The target is a DUF5825 family protein from Streptosporangiales, or possibly one domain of it.

Target sequence: MIAAIPPGATVEAPHPIILGENPVDTVRFVSWLRDRFSDGVIVRWQGSVVSTFAPPDLYHLPPPEGTGGWYQEWRDTFALGLFYFRRGPGFIQIKDVRDPAASASFVLDEGPLTRTFTRCLVPCSLAELQGDEREAAEALLEENLLLRAGDLVVTLPNRMKRWPVPAMAL

Starting nanobody, numbered sequentially along the chain: QVQLVESGGGLVQAGGSLRLSCAASGSTSSIRAMGWYRQAPGKQRDFLAVIIGTRRPKYADSVKGRFTISRDNAKNTAYLQMNSLKVEDTAVYYCAARGDSEVLFPYWGQGTQVTVSS

Backbone model:
């Protein structure tokens, strides 16, 4: 039997990252970090930000090692369930508590919003999105449900795999 | 039900400034986000800025550095400070609002005309 990586395992990112310096590296790292967190993996990483990057957009993801300033703010804010999605039959639920004064709960039914949200779980080019998916991406960006770096976008919330309906509803 | 009323539009010379206001009324406790859009004749409506709760505002690239969105929670009013105006900023400016369960804006104002002359 080949065992899966168990929840609670620790991984260390192999290299420091400067968020916002290189768009490709930024969105790839964010998607990697999001997916490790979705799998219940503990992540240790080193990083910094360029002056134009907004670290609070990522406070729902495991914080980097570092002291003071926004490092401390990230550690103080980070919690399981801060910003996540669940997938159901034909819909996606999103919970956003990153700002307690302006929390939100979205249900995205089948359509351009759901398709674009799902497509951008893998980093993609905003310029390659057209029609209803481009409009959806712009709306998701305005709501901070996607992160933009240069022309690239990536879906921000981590997945929470627990199903919201009662098991005995039948 | 939320009603939005824009004010502060008018005629202004290129390089000048205007401040738009958007007063919300009705079920205003349900408003989570407020935004500004504009539409020039024959063009699609363009995103300008949005403010959500206490988060840092977001801006379209075309207006970043010139326009500033702000919000007065006590008055349920959003503002758009527009500086260094250009002839291409001529449009009808719309305020929009949404609650805590909508990604798309369901509430829109009637619009206010801004005309920038050279």
């Amino acid at each position: 039997m080949i065992a899966a990586i168990p929840p609670g395992a620790t991984v260390e990112a192999p290299h420091p990252i400067i968020l916002g310096e290189n768009p490709v590296d930024t969105v790839r790292f964010v998607s990697w970090l999001r997916d490790r967190f979705s799998d219940g993996v503990i992540v240790r990483w080193q990083g910094s930000v360029v002056s134009t990057f907004a670290p609070p957009d990522l406070y729902h993801l495991p914080p980097p090692e570092g002291t003071g300033g926004w490092y401390q703010e990230w550690r103080d804010t980070f919690a399981l369930g801060l910003f996540y999605f669940r997938r159901g039959p034909g819909f996606i639920q999103i919970k956003d508590v990153r700002d307690p004064a302006a929390s939100a709960s979205f249900v995205l039914d089948e359509g351009p919003l759901t398709r674009t949200f799902t497509r951008c779980l893998v980093p993609c080019s905003l310029a390659e999105l057209q029609g209803d998916e481009r409009e959806a991406a712009e709306a998701l960006l305005e709501e901070n449900l996607l992160l933009r770096a240069g022309d690239l976008v990536v879906t921000l919330p981590n997945r929470m795999k627990r199903w919201p309906v009662p098991a005995m509803a039948l | 039900q939320v009603q939005l009323v824009e004010s502060g539009g008018g005629l202004v010379q290129a390089g000048g400034s205007l401040r738009l206001s958007c007063a919300a009324s009705g079920s205003t406790s349900s408003i989570r986000a407020m935004g500004w859009y504009r539409q020039a004749p024959g063009k699609q409506r363009d995103f300008l800025a949005v403010i959500i709760g206490t988060r840092r505002p977001k801006y379209a690239d075309s207006v970043k550095g010139r326009f500033t969105i702000s919000r007065d929670n006590a008055k349920n009013t959003a503002y758009l400070q527009m500086n260094s105006l250009k002839v291409e900023d001529t449009a009808v400016y719309y305020c929009a609002a949404r609650g805590d369960s909508e990604v798309l804006f369901p509430y829109w104002g009637q619009g206010t005309q801004v005309t920038v002359s050279s």

All structures and binding effects described here are inferred by computation, not measured.

The first mutant carries R98→H in the nanobody's CDR3, and computed binding goes down sharply. R98 lies against the target's E143 and forms a salt bridge with it, whereas the mutant cannot be placed reliably on the target. Histidine is shorter and mostly uncharged, so it probably cannot replace that pairing.

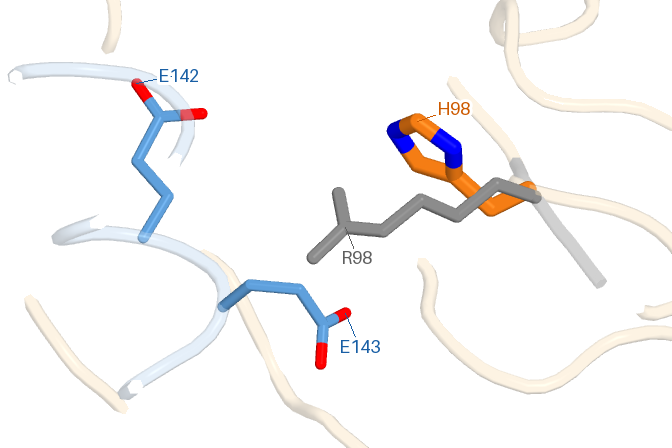
R98→H beside target E142 and E143, with the mutant overlaid on the earlier pose (old side chain gray, new one orange, target residues blue). Each close-up shows one of several predicted models, with close polar atoms joined by dashes; the description keeps to bonds found in a majority of the models.

Combining T54→H in CDR2 with E102→M in CDR3 brings a large predicted loss. T54 hydrogen-bonds to the target's D99 through both backbone and side chain, while the binder's E102 only grazes target F106 and E143. The mutant has no dependable pose, and the two mutations cannot be judged separately.

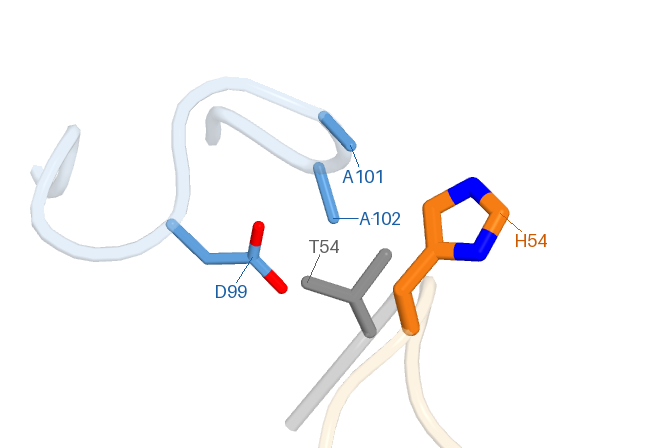
T54→H with target D99, A101 and A102.

R32→L, in CDR1, is predicted to be very harmful. The arginine forms a salt bridge with target E143, hydrogen-bonds to the backbone of target A102 and S103, and rests on A102 and A104. Leucine's side chain offers neither charge nor hydrogen bonds, which may be why the model finds no convincing placement.

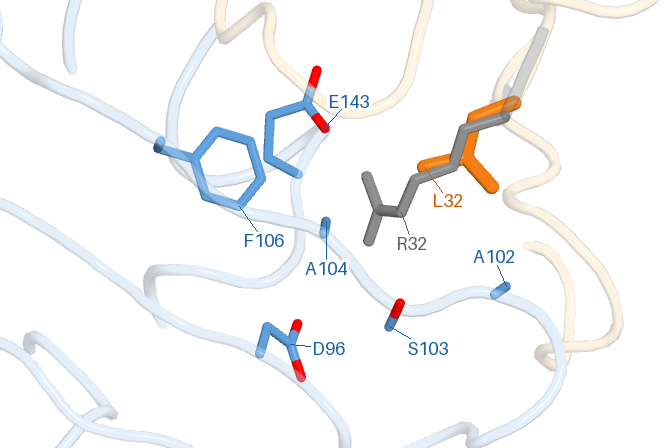
R32→L near target A102, S103, A104 and E143.

With V103→L in CDR3, computed binding stays about level. Valine sits on a hydrophobic patch formed by the target's F106, L113 and A139. Leucine trades A139 for L108, E143 and L145, and new salt bridges appear from binder R55 to E143 and from R98 to E142. These additions bring no clear benefit, so the starting sequence remains the working design.

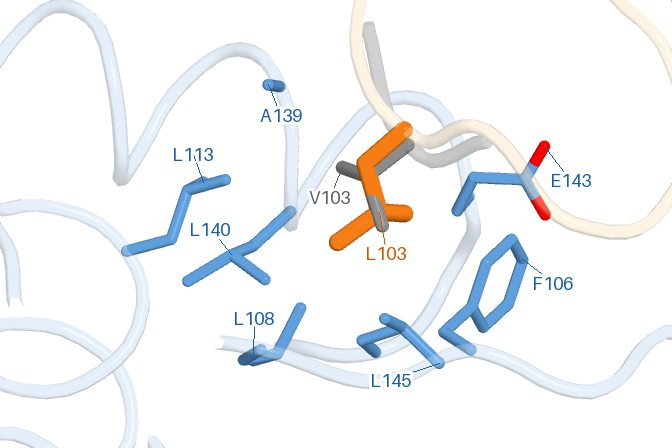
V103→L among target F106, L108, L113, A139, E143 and L145.

F105→Y, also in CDR3, yields a predicted gain. Phenylalanine only brushes the target's helical residue E142, but tyrosine hydrogen-bonds to it. The added hydroxyl plausibly gives the carboxylate a partner while preserving the ring. This mutant becomes the working design.

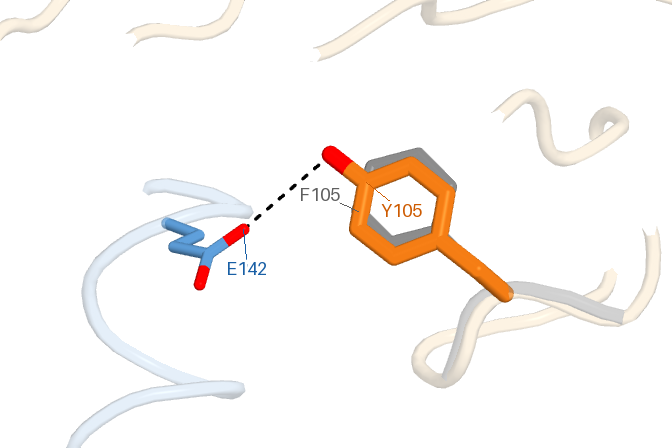
F105→Y next to target E142.

The next mutant pairs S101→G with V103→L, and computed binding goes up. Binder position 101 barely reaches target S105 and F106 with either residue. L103 keeps hold of target F106 and L113, exchanging L108 and A139 for E143 and L145. Binder R98 and Y105 settle against E143 and E142 respectively, although R32 loses some packing and T54 its backbone hydrogen bond.

Glycine may let CDR3 bend to accommodate the leucine, but it is never tested alone, and leucine made little difference in the earlier background. The credit belongs to the pair, and both are carried forward.

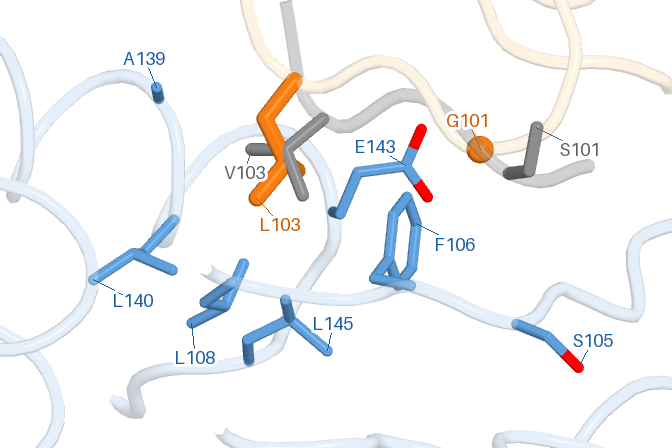
S101→G and V103→L with target S105, F106, A139, E143 and L145.

Making R55→Y in CDR2 together with L103→V causes a steep predicted loss. R55 forms salt bridges with target D96 and E143 and hydrogen-bonds to the backbone of A102, while tyrosine merely skims D99. Valine returns to target A139 and gives up E143 and L145. Both positions lose contacts, so either could be responsible.

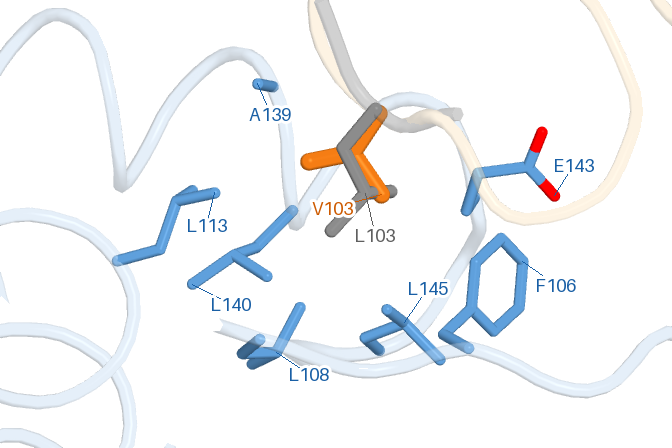
L103→V against target F106, L113, A139, E143 and L145.

Y105→G sends computed binding far down. Tyrosine both leans on target E142 and hydrogen-bonds to it. Glycine has no side chain for either job, and the resulting pose is uncertain.

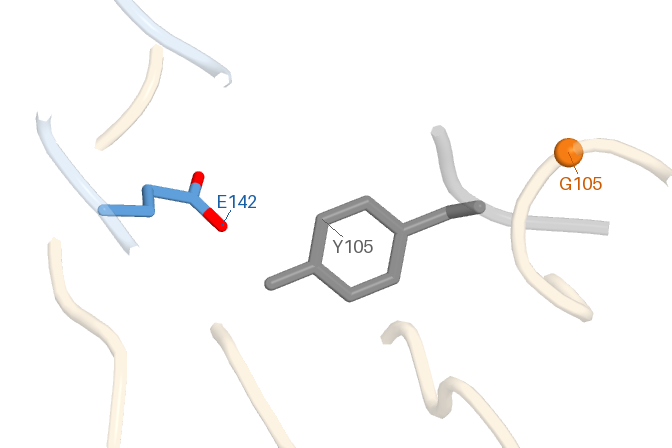
Y105→G near target E142, with the mutant overlaid on the earlier pose.

At the same position, Y105→E is predicted to be strongly harmful, again without a trustworthy pose. It removes the ring and would put a negative charge beside target E142. Taken together, the substitutions here suggest that an aromatic ring suits the site, ideally with a hydrogen-bond donor.

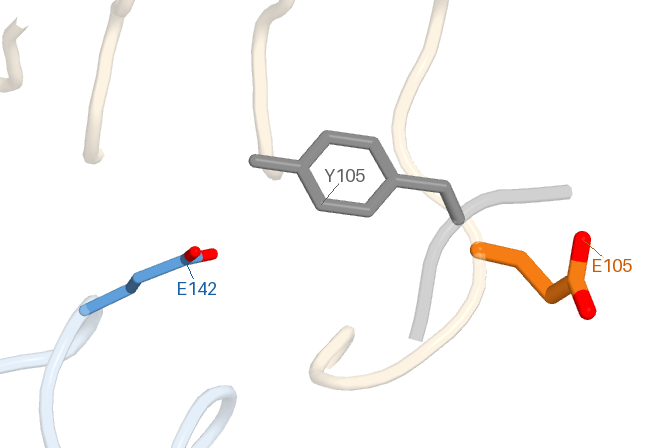
Y105→E beside target E142.

A mutant with I52→V in CDR2 and R98→Y in CDR3 shows a large predicted loss. In the working design, I52 rests on target E143, and R98 forms salt bridges with both E142 and E143. No reliable complex emerges. Losing the positive charge is a plausible cause, as with histidine, though this mutant alone cannot establish that.

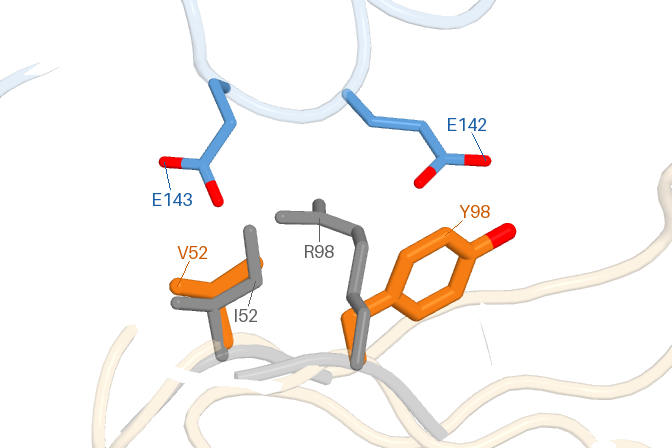
I52→V and R98→Y near target E142 and E143, with the mutant overlaid on the earlier pose.

On its own, I52→V is predicted to be harmless. The shorter valine only just reaches target E142 and E143, binder F47 slips off E142, and R55 loses its hydrogen bond to target A102. Since all this is tolerated, R98→Y is the likely source of the preceding loss. The working design keeps I52.

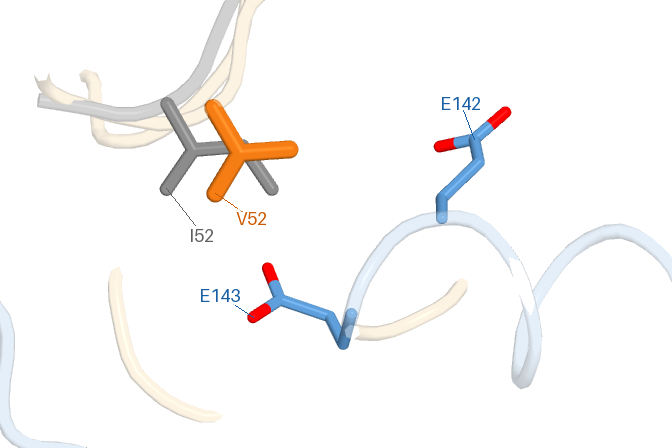
I52→V with target E142 and E143.

T54→R leaves computed binding essentially unchanged. By now T54 makes only glancing contact with the target's D99 and A101, and arginine just grazes A101, forming no salt bridge. Contacts around target E142 reshuffle, with binder I52 gaining packing as F47 and K58 lose it. The mutation is not kept.

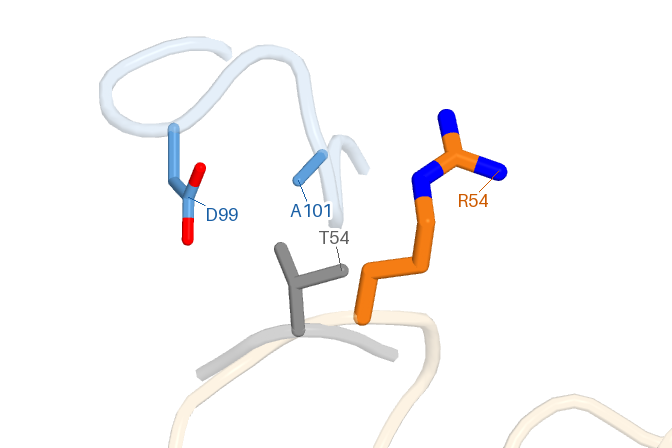
T54→R near target D99 and A101.

Computed binding goes down with G101→Y. Tyrosine lies against target S105, which glycine hardly touches, and binder I52 gains contact with E142. However, framework residue Y37 loses its hydrogen bond to target E142, and F47 loses its packing there. The bulky ring may shift the nanobody enough to outweigh the new contacts.

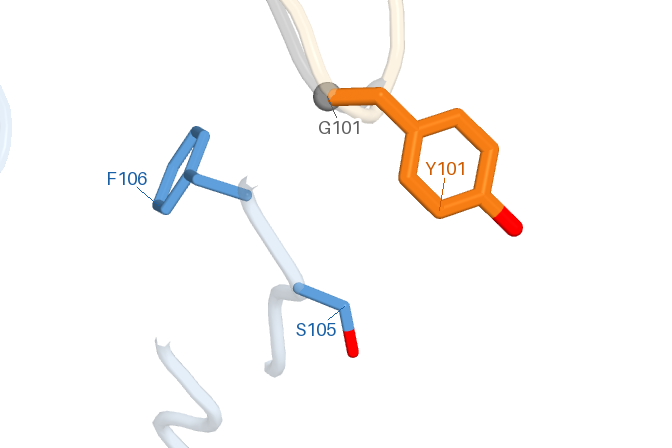
G101→Y with target S105 and F106.

L103→Y is predicted to be severely harmful. Tyrosine still meets target F106 and L113 but loses leucine's contacts with E143 and L145. Binder Y37 and F47 again let go of E142, and R98 no longer packs against E143, although R56 picks up target A54. The patch accepts valine or leucine, so this larger, polar-tipped ring is probably a poor fit.

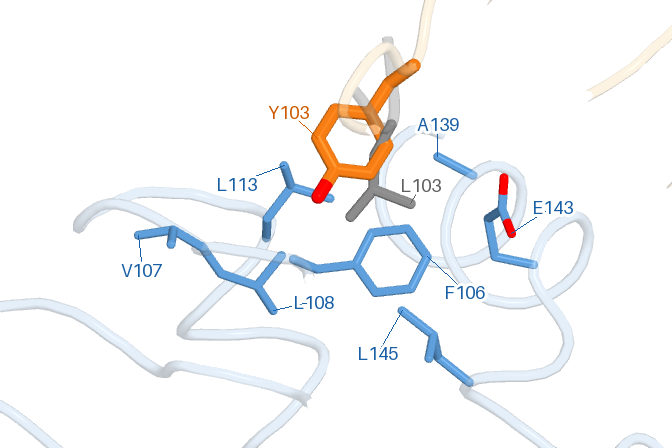
L103→Y among target F106, L113, E143 and L145.

R55→H is predicted to be helpful. Arginine's links to target D96, E143 and A102 give way to a histidine that hydrogen-bonds to D99 and nestles against D99 and A101 in a target loop. Meanwhile the neighboring binder residue R56 forms salt bridges with D99 and E143. The compact ring seems to fit this loop, which tyrosine hardly reached, while R56 takes over the charge pairing. The mutation joins the working design.

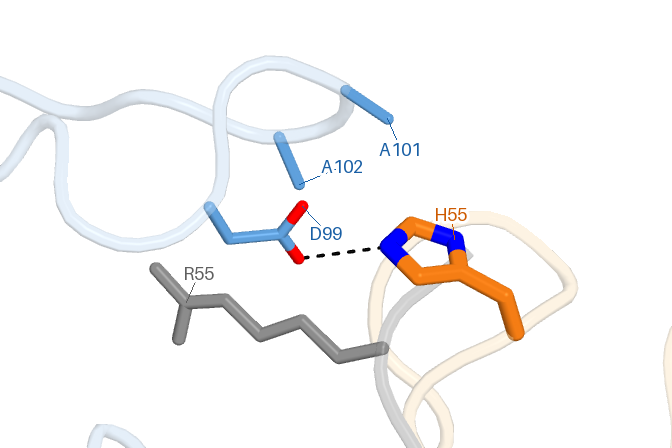
R55→H with target D99, A101 and A102, the earlier binder overlaid on the new pose.

This is the best design overall. It carries R55→H, S101→G, V103→L and F105→Y, with a confidently modelled interface and a large predicted gain over the start.

Final sequence: QVQLVESGGGLVQAGGSLRLSCAASGSTSSIRAMGWYRQAPGKQRDFLAVIIGTHRPKYADSVKGRFTISRDNAKNTAYLQMNSLKVEDTAVYYCAARGDGELLYPYWGQGTQVTVSS

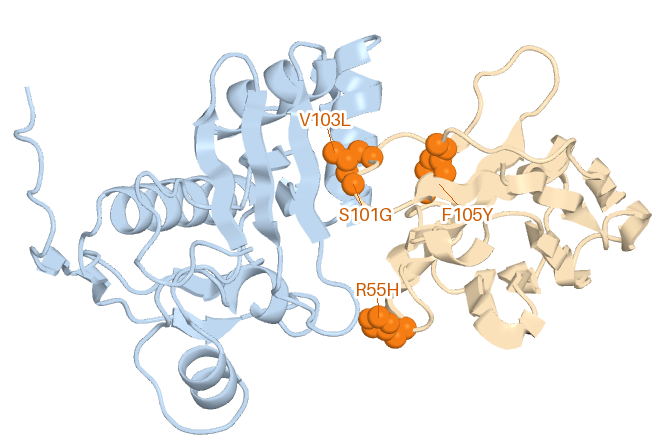
The final complex, with the target pale blue, the binder pale orange and side chains that differ from the start as orange spheres.

The predictions favor a binder that surrounds the target's E142 and E143 with positive charges and hydrogen-bond donors. Arginines at binder positions 32 and 98 appear central, with R56 also pairing with E143. Y105 and framework Y37 hydrogen-bond to E142, while F47, V50 and K58 pack around it. On either side, the models prefer an aliphatic residue at binder position 103 for the target's F106 and L113, best as leucine alongside G101, and histidine at 55 for the D99 loop. Binder positions 52 and 54 each tolerate at least one substitution.

The computed results argue against removing the charge at binder positions 32 or 98, replacing the ring at 105 with glycine or an acid, and placing bulky tyrosine at 101 or 103.